Q: The target is the Sigma S-regulator RssC from the Klebsiella/Raoultella group, possibly a single domain of it: MKWTVLNTIICPHSGVAFSSICGLRFLKFIVWYEADILLIPGESMKLYSSKVLINNKYHFFKVYNIATYSDTQWESLRERPSCPS

The starting binder is this nanobody: EVQLLESGGGLVQPGGSLRLSCAASGRDFSELSVGWFRQAPGKGREFVATIRGGSGRKYYGDSVKGRFTISRDNSKNTAYLQMNSLRAEDTAVYYCAAYSSALARNDDGDSDVYWGQGTQVTVSS

A model of the two together, with the target as the first chain:
């Protein structure tokens, strides 16, 4: 299944980030993850538990949590991101 | 290697406008994608806008769509963020980021993202 990145919030002192992603038929999720690349809005990707496939290349990608998207939950992350120190 | 320097930040009243610049040095800027992120105190660094290398396609965060415009001038190795109809919630340090136009296709094990040091934008009456 292919996913498109819509928005990204990063923790600047770690590799932790939060992205909103969109799949087919308006499926939207929030993903809490650690990765060795910056996931850029507009990117098309396939997600796996420990890696992401972008343009036939795998990158380190560790998912900590996935939730169904909600405006309330996204706004909570924008206001108070749970960034590791 | 690319070094980025942001400029154009400042204090502006709500409804006002600012234009941010991101000047690049080092390698040829025209093949790199450029993005803008912003960070307010106690928050994460949030995506604002990007212009892709090669294609020149532009993407915007939902909170700035219709108010901000990203552009670039490759002859000056500079990208711009035109910010109109500014609001108090736009107050943040704005960071320029540059990344390879092939980032999504290739990974050589090194970081493919270069960051500037940021420029402060304050929207207050």
């Amino acid at each position: 299944m292919k996913w498109t990145v819509l928005n990204t919030i990063i923790c600047p002192h770690s590799g932790v980030a939060f992205s909103s992603i969109c799949g087919l038929r308006f499926l939207k999720f929030i993903v809490w993850y650690e990765a060795d690349i910056l996931l850029i809005p507009g990117e098309s990707m396939k997600l796996y538990s420990s890696k992401v496939l972008i343009n036939n290349k795998y990158h380190f990608f560790k998912v900590y949590n996935i939730a169904t998207y909600s405006d309330t939950q996204w706004e909570s992350l924008r206001e108070r991101p749970s960034c590791p120190s | 290697e690319v070094q980025l320097l942001e400029s154009g930040g400042g204090l502006v009243q709500p409804g006002g406008s600012l234009r941010l610049s991101c000047a690049a040095s080092g390698r040829d800027f025209s093949e790199l994608s450029v993005g803008w992120f912003r960070q307010a105190p106690g928050k994460g660094r949030e995506f604002v806008a990007t212009i892709r290398g090669g294609s020149g396609r532009k993407y915007y965060g939902d909170s700035v769509k219709g108010r901000f415009t990203i552009s670039r001038d490759n002859s000056k190795n500079t990208a711009y963020l035109q910010m109109n109809s500014l609001r108090a919630e736009d107050t943040a340090v704005y960071y320029c980021a540059a990344y390879s136009s092939a980032l999504a296709r290739n990974d050589d094990g090194d970081s493919d993202v270069y960051w500037g040091q940021g420029t402060q934008v304050t929207v207050s009456s």

Where do the two meet?

A: The binder's framework pairs backbone to backbone with target Thr8 and Ile10 and forms salt bridges with target Arg78 and Glu79. Its CDR2 and CDR3 loops face a target loop running from Ala35 to Glu43. Numbering is sequential along each chain, with no antibody scheme applied. All structures and binding effects here are computed, and none has been tested experimentally.

Q: The first trial makes the binder substitutions Tyr59→Gln, Leu103→Ile and Ala104→Ser. Tyr59 rests against target Gly42, Leu103 grazes target Leu38, and Ala104 has no consistent contact. What happens?

A: The variant scores far below the starting design, which remains the running best. It has no reliable modeled pose, so contacts cannot show which substitution is responsible.

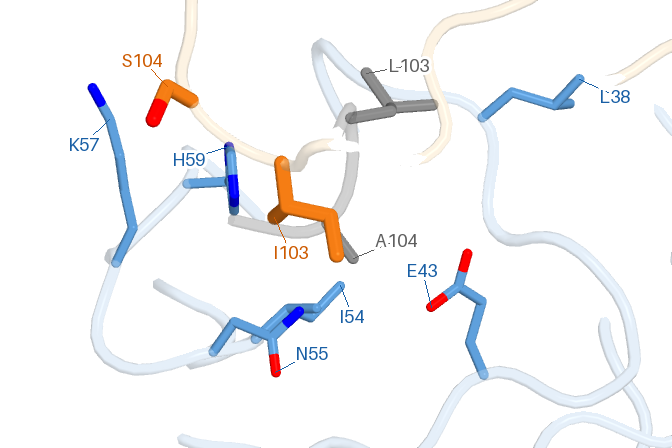
Leu103→Ile and Ala104→Ser are laid onto the earlier pose, with old side chains gray, new ones orange, and target residues including Leu38, Ile54 and His59 blue. Dashes in these pictures mark polar contacts in a single prediction; only those that persist from model to model count as bonds in the text.

Q: What about Thr50→Ile with Arg52→Lys in CDR2? Thr50 brushes target Ile40 and Pro41, and Arg52 forms a salt bridge with target Glu43.

A: Predicted binding is essentially unchanged, and neither is kept. Ile50 sits against Ile40 and Lys52 preserves the salt bridge, which suggests that either positive side chain can serve there.

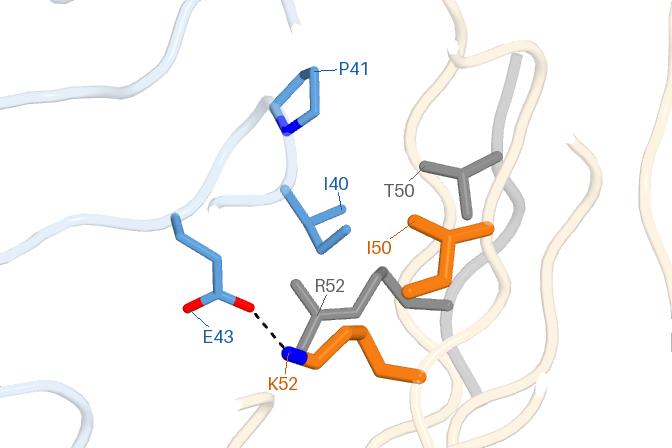
Thr50→Ile and Arg52→Lys appear beside target Ile40, Pro41 and Glu43.

Q: In CDR3, Asp107 lies near target Asp36, another negative charge. How does Asp107→Ser fare?

A: It is predicted to be harmless, but brings no clear gain and is left behind. Ser107 finds no lasting partner, although binder Arg105 now touches target Ala35. Removing the like charge seems insufficient by itself.

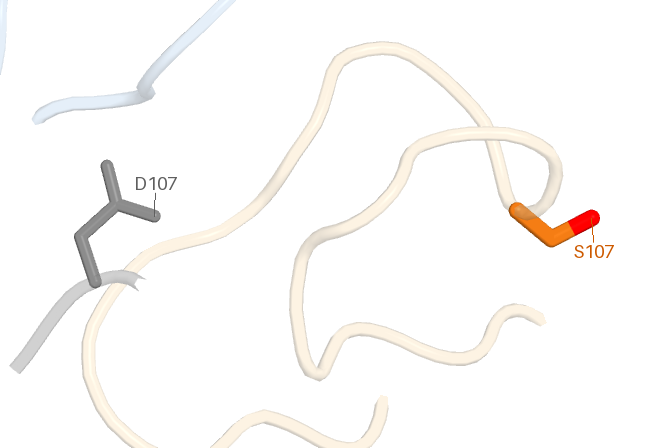
Asp107→Ser is shown with the old binder laid onto the new pose and no target residue near enough to draw.

Q: Its neighbor Asn106 has no stable contact with the target. What does Asn106→Leu do?

A: Predicted affinity increases, and this becomes the running best. Leu106 lies against target Asp36, and their backbones form a hydrogen bond. In the framework, Arg45 gains contact with target Pro12, and Phe47 with target Thr8. Because the hydrogen bond uses only backbone atoms, leucine probably helps by settling CDR3 where that bond can form.

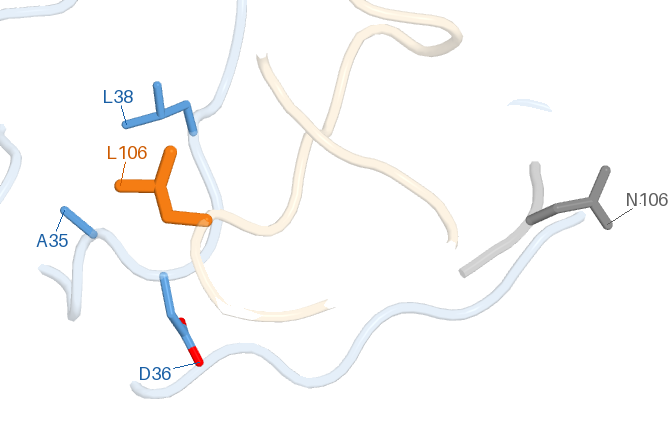
Asn106→Leu is shown near target Ala35, Asp36 and Leu38, with the old binder laid onto the new pose.

Q: The next trial combines Ala102→His, Leu106→Val and Val113→Asp. Ala102 touches target Glu43, Leu106 holds target Asp36, and Val113 skims target Leu38. What is the result?

A: The combination is expected to hurt and is dropped. The pose shifts, with His102 meeting target Ile37 and His59 while Val106 and Asp113 make no consistent contact. Binder Leu103 also loses target Ile37 and Ile54. The lost packing and backbone bond may outweigh what histidine adds.

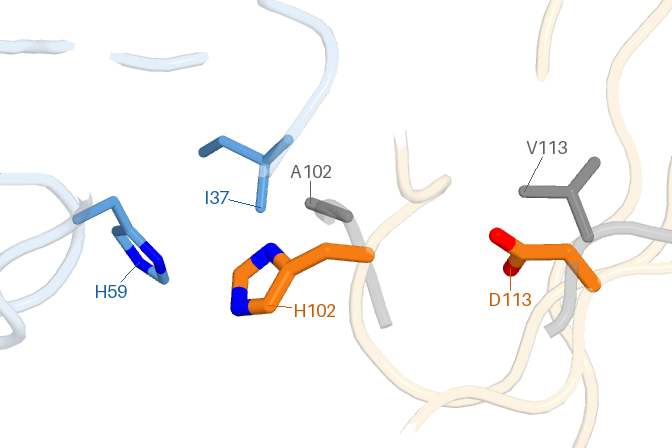
Ala102→His and Val113→Asp are shown with target Ile37 and His59, the old binder laid onto the new pose.

Q: And Leu103→Val, Arg105→Tyr and Asp107→Gly? Leu103 contacts target Ile37, Leu39, Ile54 and His59. Arg105 only grazes target Asp36 and Phe60, and Asp107 has no regular partner.

A: Predicted binding is improved, and all three enter the running best. Val103 retains Ile54 and His59, Tyr105 rests on Ile37 and His59 and hydrogen bonds to the latter, and Gly107 brushes Asp36. The tyrosine contacts or glycine's backbone freedom could contribute, but their effects cannot be separated.

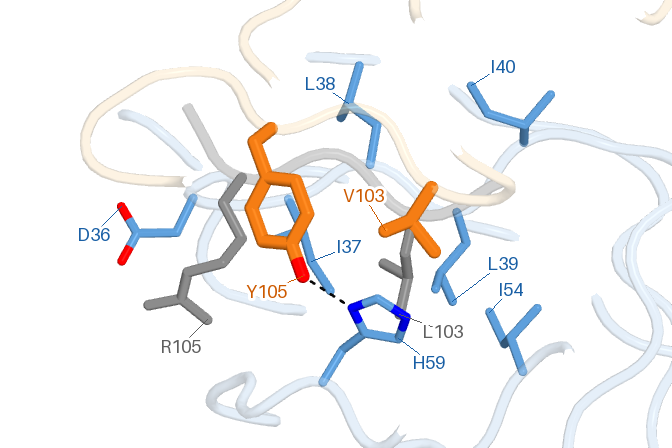
Leu103→Val and Arg105→Tyr appear among target residues including Ile37, Leu39, Ile54 and His59.

Q: Binder Ala102 still touches target Glu43, and binder Ala104 makes a backbone hydrogen bond with target Leu38. What follows from Ala102→Thr and Ala104→Trp?

A: Predicted affinity decreases sharply, and no dependable pose emerges. Tryptophan may be too bulky for a position so near the target backbone, though threonine could share the blame.

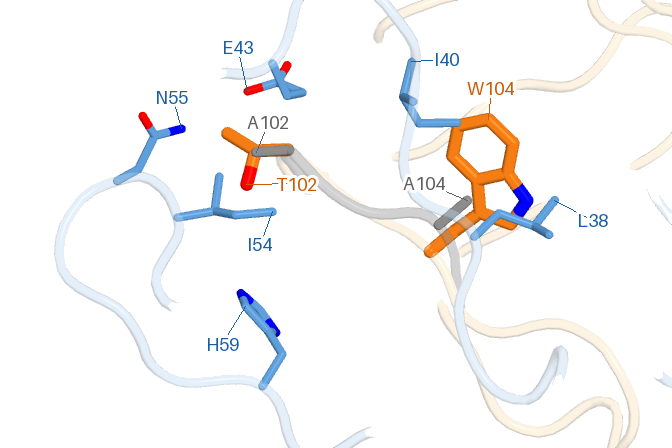
Ala104→Trp and Ala102→Thr are laid onto the earlier pose near target Leu38, Ile40, Glu43 and Ile54.

Q: How about Tyr59→Arg with Leu106→Ala? Tyr59 covers target Pro41 and Gly42, while Leu106 touches target Ala35 and bonds to the backbone of target Asp36.

A: The pair scores far below the running best. Arg59 keeps only Gly42, and Ala106 keeps the backbone bond but loses Ala35. Binder Glu46 gains packing against target Arg78, which apparently cannot replace an aromatic ring against proline and the nonpolar bulk of leucine.

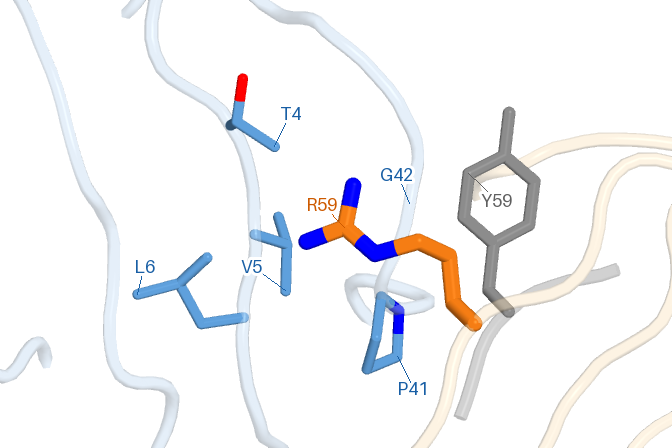
Tyr59→Arg is shown with target Pro41, Gly42 and Thr4 through Leu6.

Q: What does Ala102→His do alone, replacing the alanine that touches target Glu43?

A: It is predicted to be harmful. His102 only skims target Glu43 and Asn55, although binder Phe37 gains contact with target Leu38. The larger side chain probably fits this spot less snugly than alanine.

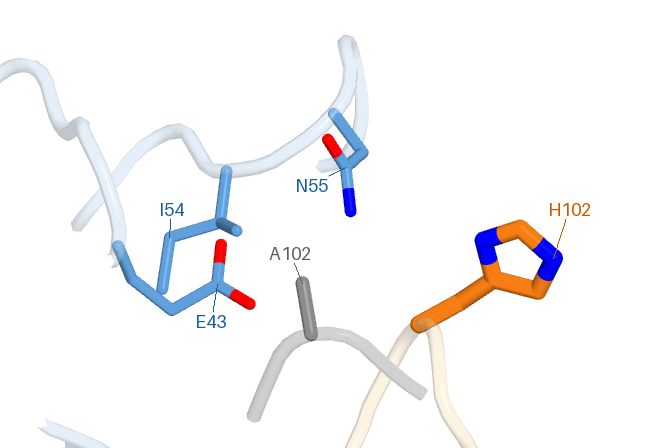
Ala102→His appears beside target Glu43, Ile54 and Asn55.

Q: Another trial pairs Tyr59→Ile with Leu106→Tyr, again replacing the tyrosine on target Pro41 and Gly42 and the leucine on target Ala35 and Asp36. How does it compare?

A: Predicted binding is reduced. Ile59 keeps Pro41 alone, while Tyr106 lacks the backbone bond and just reaches target Gly15 and Ala35. Binder Phe47 also loses its packing against target Thr8. An aromatic ring may fit leucine's place poorly, but either substitution could matter.

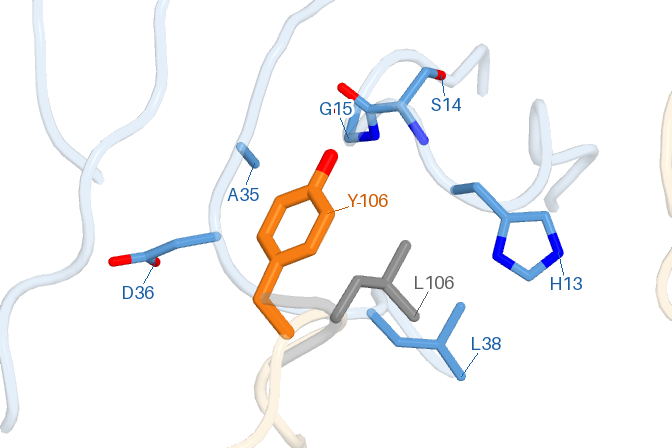
Leu106→Tyr is shown near target Gly15, Ala35, Asp36 and Leu38.

Q: In the running best, Thr50 lies against target Ile40 and Arg52 pairs with target Glu43. What comes of Thr50→Lys and Arg52→Gln?

A: They are expected to hurt badly, and the binder cannot be placed with confidence. Plausibly, glutamine gives up the salt bridge while lysine puts a charge against a nonpolar side chain.

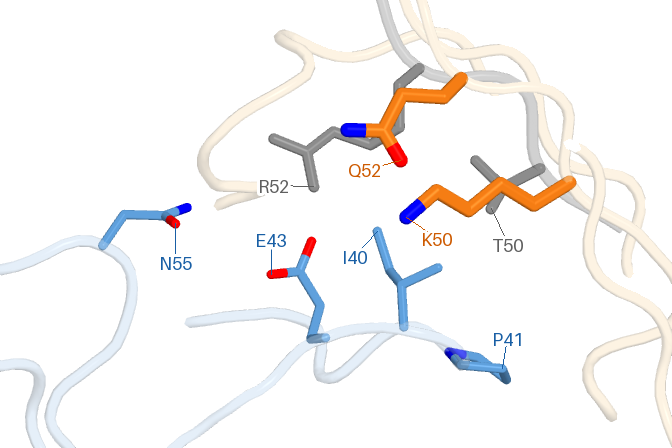
Thr50→Lys and Arg52→Gln appear with target Ile40, Pro41, Glu43 and Asn55.

Q: Binder Tyr99 also leans on target Ile40. What about Tyr99→Val?

A: This single substitution greatly reduces predicted binding and leaves the pose uncertain. Valine is nonpolar but short, so the reach and broad face of the ring probably matter.

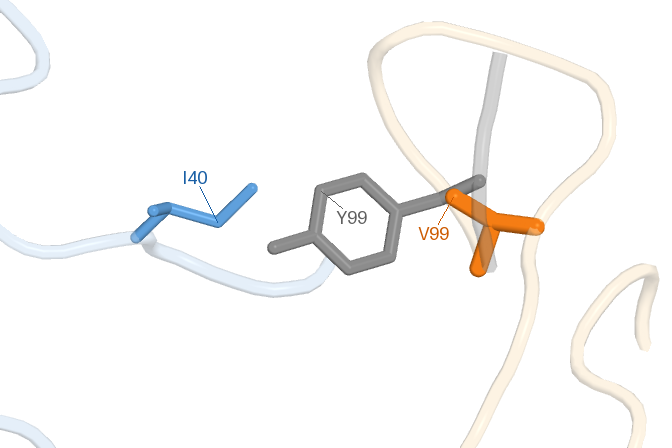
Tyr99→Val is shown beside target Ile40.

Q: Next come Ala104→Ile and Tyr105→Arg. Ala104 bonds to the backbone of target Leu38, and Tyr105 touches target Ile37 and His59, with a hydrogen bond to the histidine. Where does that lead?

A: The variant scores above the running best and replaces it. Ile104 keeps the backbone bond and adds contact with target Leu38 and Ile40, while the restored Arg105 retains only Ile37. Binder Phe37 and Phe47 also pick up Leu38 and Ile40, respectively. Binder Ala102 moves from target Glu43 to target Ile54, which binder Val103 releases, and binder Trp115 leaves target Ile10. Fuller burial of Leu38 and Ile40 is a likely reason, though neither substitution is tested alone.

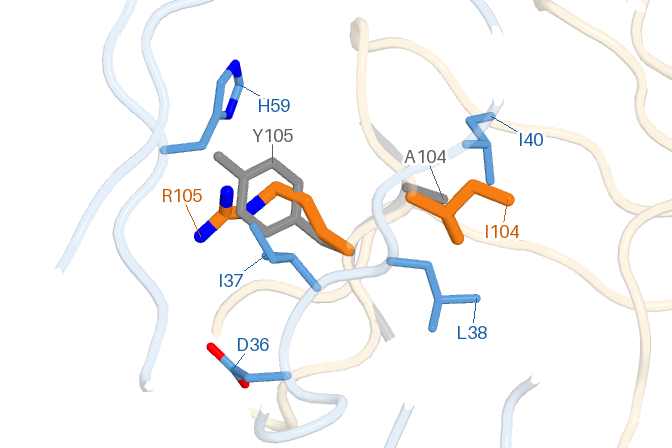
Ala104→Ile and Tyr105→Arg appear with target Ile37, Leu38, Ile40 and His59.

Q: What of Arg52→Pro, Tyr99→Leu and Leu106→Asn? Arg52 pairs with target Glu43, Tyr99 touches target Ile40, and Leu106 now contacts target Ala35 and Leu38 besides bonding to Asp36.

A: Together they are predicted to be very harmful. There is no trustworthy pose to interpret, but removing a charge, an aromatic ring and a nonpolar side chain could weaken several parts of the interface.

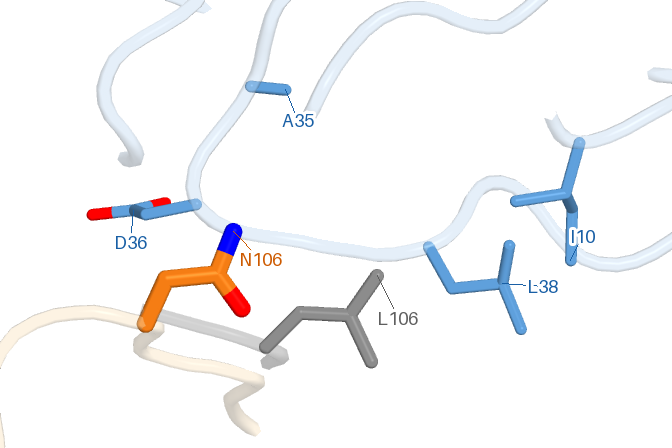
Leu106→Asn is shown with target Ile10, Ala35, Asp36 and Leu38.

Q: And Leu106→Val by itself, starting from those same contacts with target Ala35, Asp36 and Leu38?

A: Predicted affinity decreases steeply. Val106 keeps the backbone bond and touches Asp36 and Leu38, but loses Ala35. Binder Gly107 loses its bond to the Asp36 backbone, binder Phe47 leaves target Ile40, and other contacts rearrange. Valine is shorter and branches nearer the backbone, which may disturb the neighboring loop.

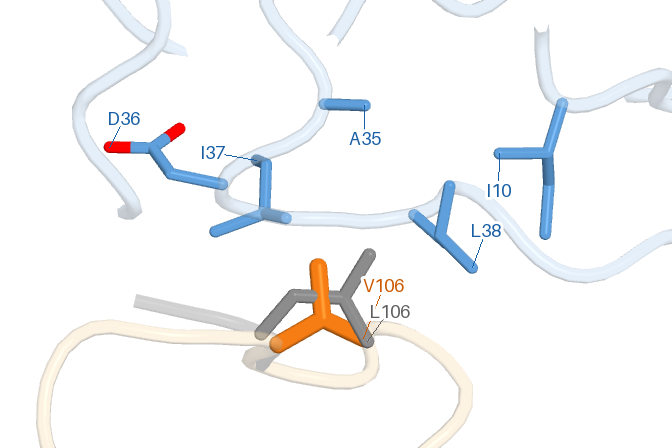
Leu106→Val appears beside target Ile10 and Ala35 through Leu38.

Q: How do Thr50→Arg, Arg52→Asn and Tyr99→Trp fare? Thr50 now grazes target Pro41, Arg52 bridges to target Glu43, and Tyr99 rests on target Ile40.

A: They score far below the running best. Arg50 takes over the salt bridge, touches Ile40 and bonds to the Pro41 backbone. Trp99 still meets Ile40, and Asn52 has no stable partner. However, the pose shifts, and binder Phe47 loses packing with target Thr8 and Ile40, as does binder Tyr59 with Pro41. The new contacts seem to come at the expense of existing ones.

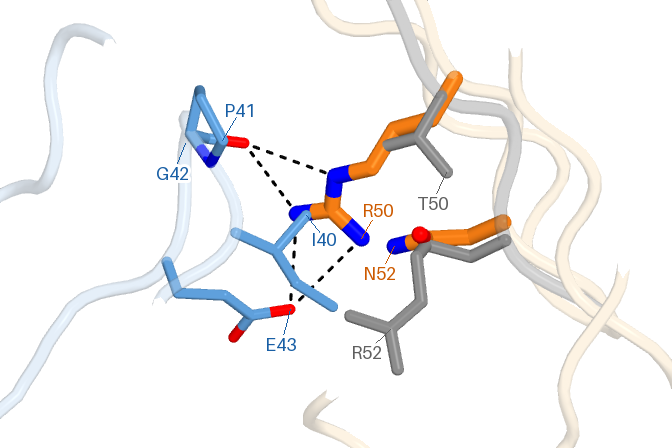
Thr50→Arg and Arg52→Asn are shown with target Ile40 through Glu43.

Q: Binder Ala102 touches target Ile54, and binder Arg105 touches target Ile37. What happens with Ala102→Phe and Arg105→Leu?

A: Predicted binding is greatly reduced. Phe102 contacts target Glu43 and gains a backbone bond with target Ile40, while Leu105 keeps Ile37. Yet binder Gly107 loses its hydrogen bonding to target Asp36, and binder Arg45 its packing against target Ile10. Accommodating the ring may pull CDR3 out of position, consistent with histidine's effect there.

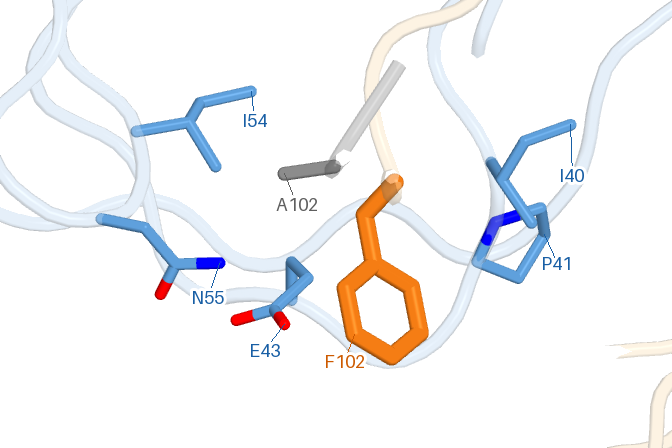
Ala102→Phe appears near target Ile40, Glu43 and Ile54.

Q: What about Tyr99→Phe, Leu106→Gln and Gly107→Val? Tyr99 meets target Ile40, Leu106 meets target Ala35 and Leu38, and both Leu106 and Gly107 bond to the backbone of target Asp36.

A: The set is expected to hurt considerably. Phe99 keeps Ile40, but Gln106 turns to target Gly15 and the Ala35 backbone, and Val107 makes no lasting contact. Binder Asp62 also loses a hydrogen bond to target Asn7. Losing the pairing with Asp36 is a plausible cause, although no substitution is isolated.

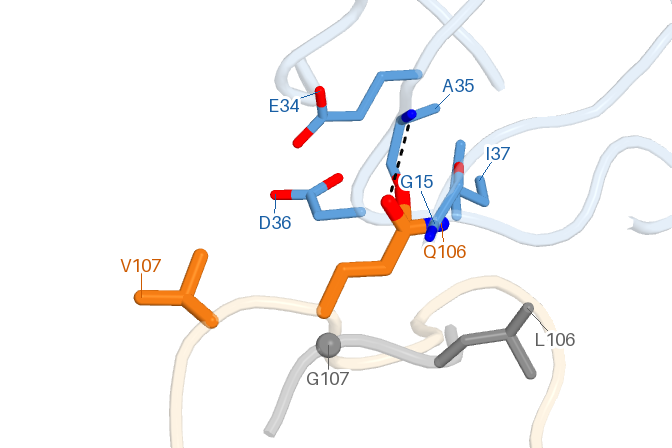
Leu106→Gln and Gly107→Val are shown near target Gly15, Ala35 and Asp36, with the old binder laid onto the new pose.

Q: Which design is best overall?

A: The one carrying Leu103→Val, Ala104→Ile, Asn106→Leu and Asp107→Gly, with position 105 back at arginine. It scores far above the start and has a confidently predicted interface. Its sequence is: EVQLLESGGGLVQPGGSLRLSCAASGRDFSELSVGWFRQAPGKGREFVATIRGGSGRKYYGDSVKGRFTISRDNSKNTAYLQMNSLRAEDTAVYYCAAYSSAVIRLGDGDSDVYWGQGTQVTVSS

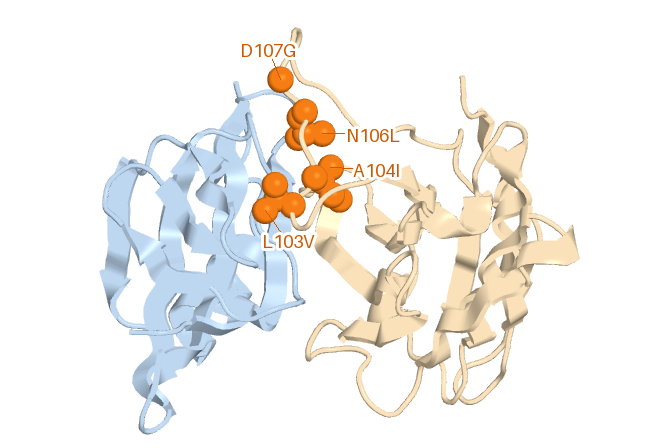
The whole final complex shows the target in pale blue and the binder in pale orange, with side chains that differ from the start as orange spheres.

Q: So what does this target want from a binder?

A: The predictions favor a CDR3 that pairs with the target loop's backbone, through binder position 104 at target Leu38 and positions 106 and 107 at target Asp36, while covering nearby nonpolar side chains. Leucine at 106 has the clearest support. Valine at 103, isoleucine at 104 and glycine at 107 are favored only as parts of combinations.

They also favor keeping a small residue at binder position 102, Tyr99 against target Ile40, Tyr59 over target Pro41 and Gly42, and a positive charge at 52 for target Glu43. The framework completes the interface, with Arg45 and Phe47 along the target strand, and Lys43 and Glu46 pairing with target Glu79 and Arg78.

They disfavor bulk at 102, a short side chain at 99 and replacing Leu106, even with valine. A new contact is also a poor trade when the modeled binder gives up established packing or its backbone bonds to target Asp36.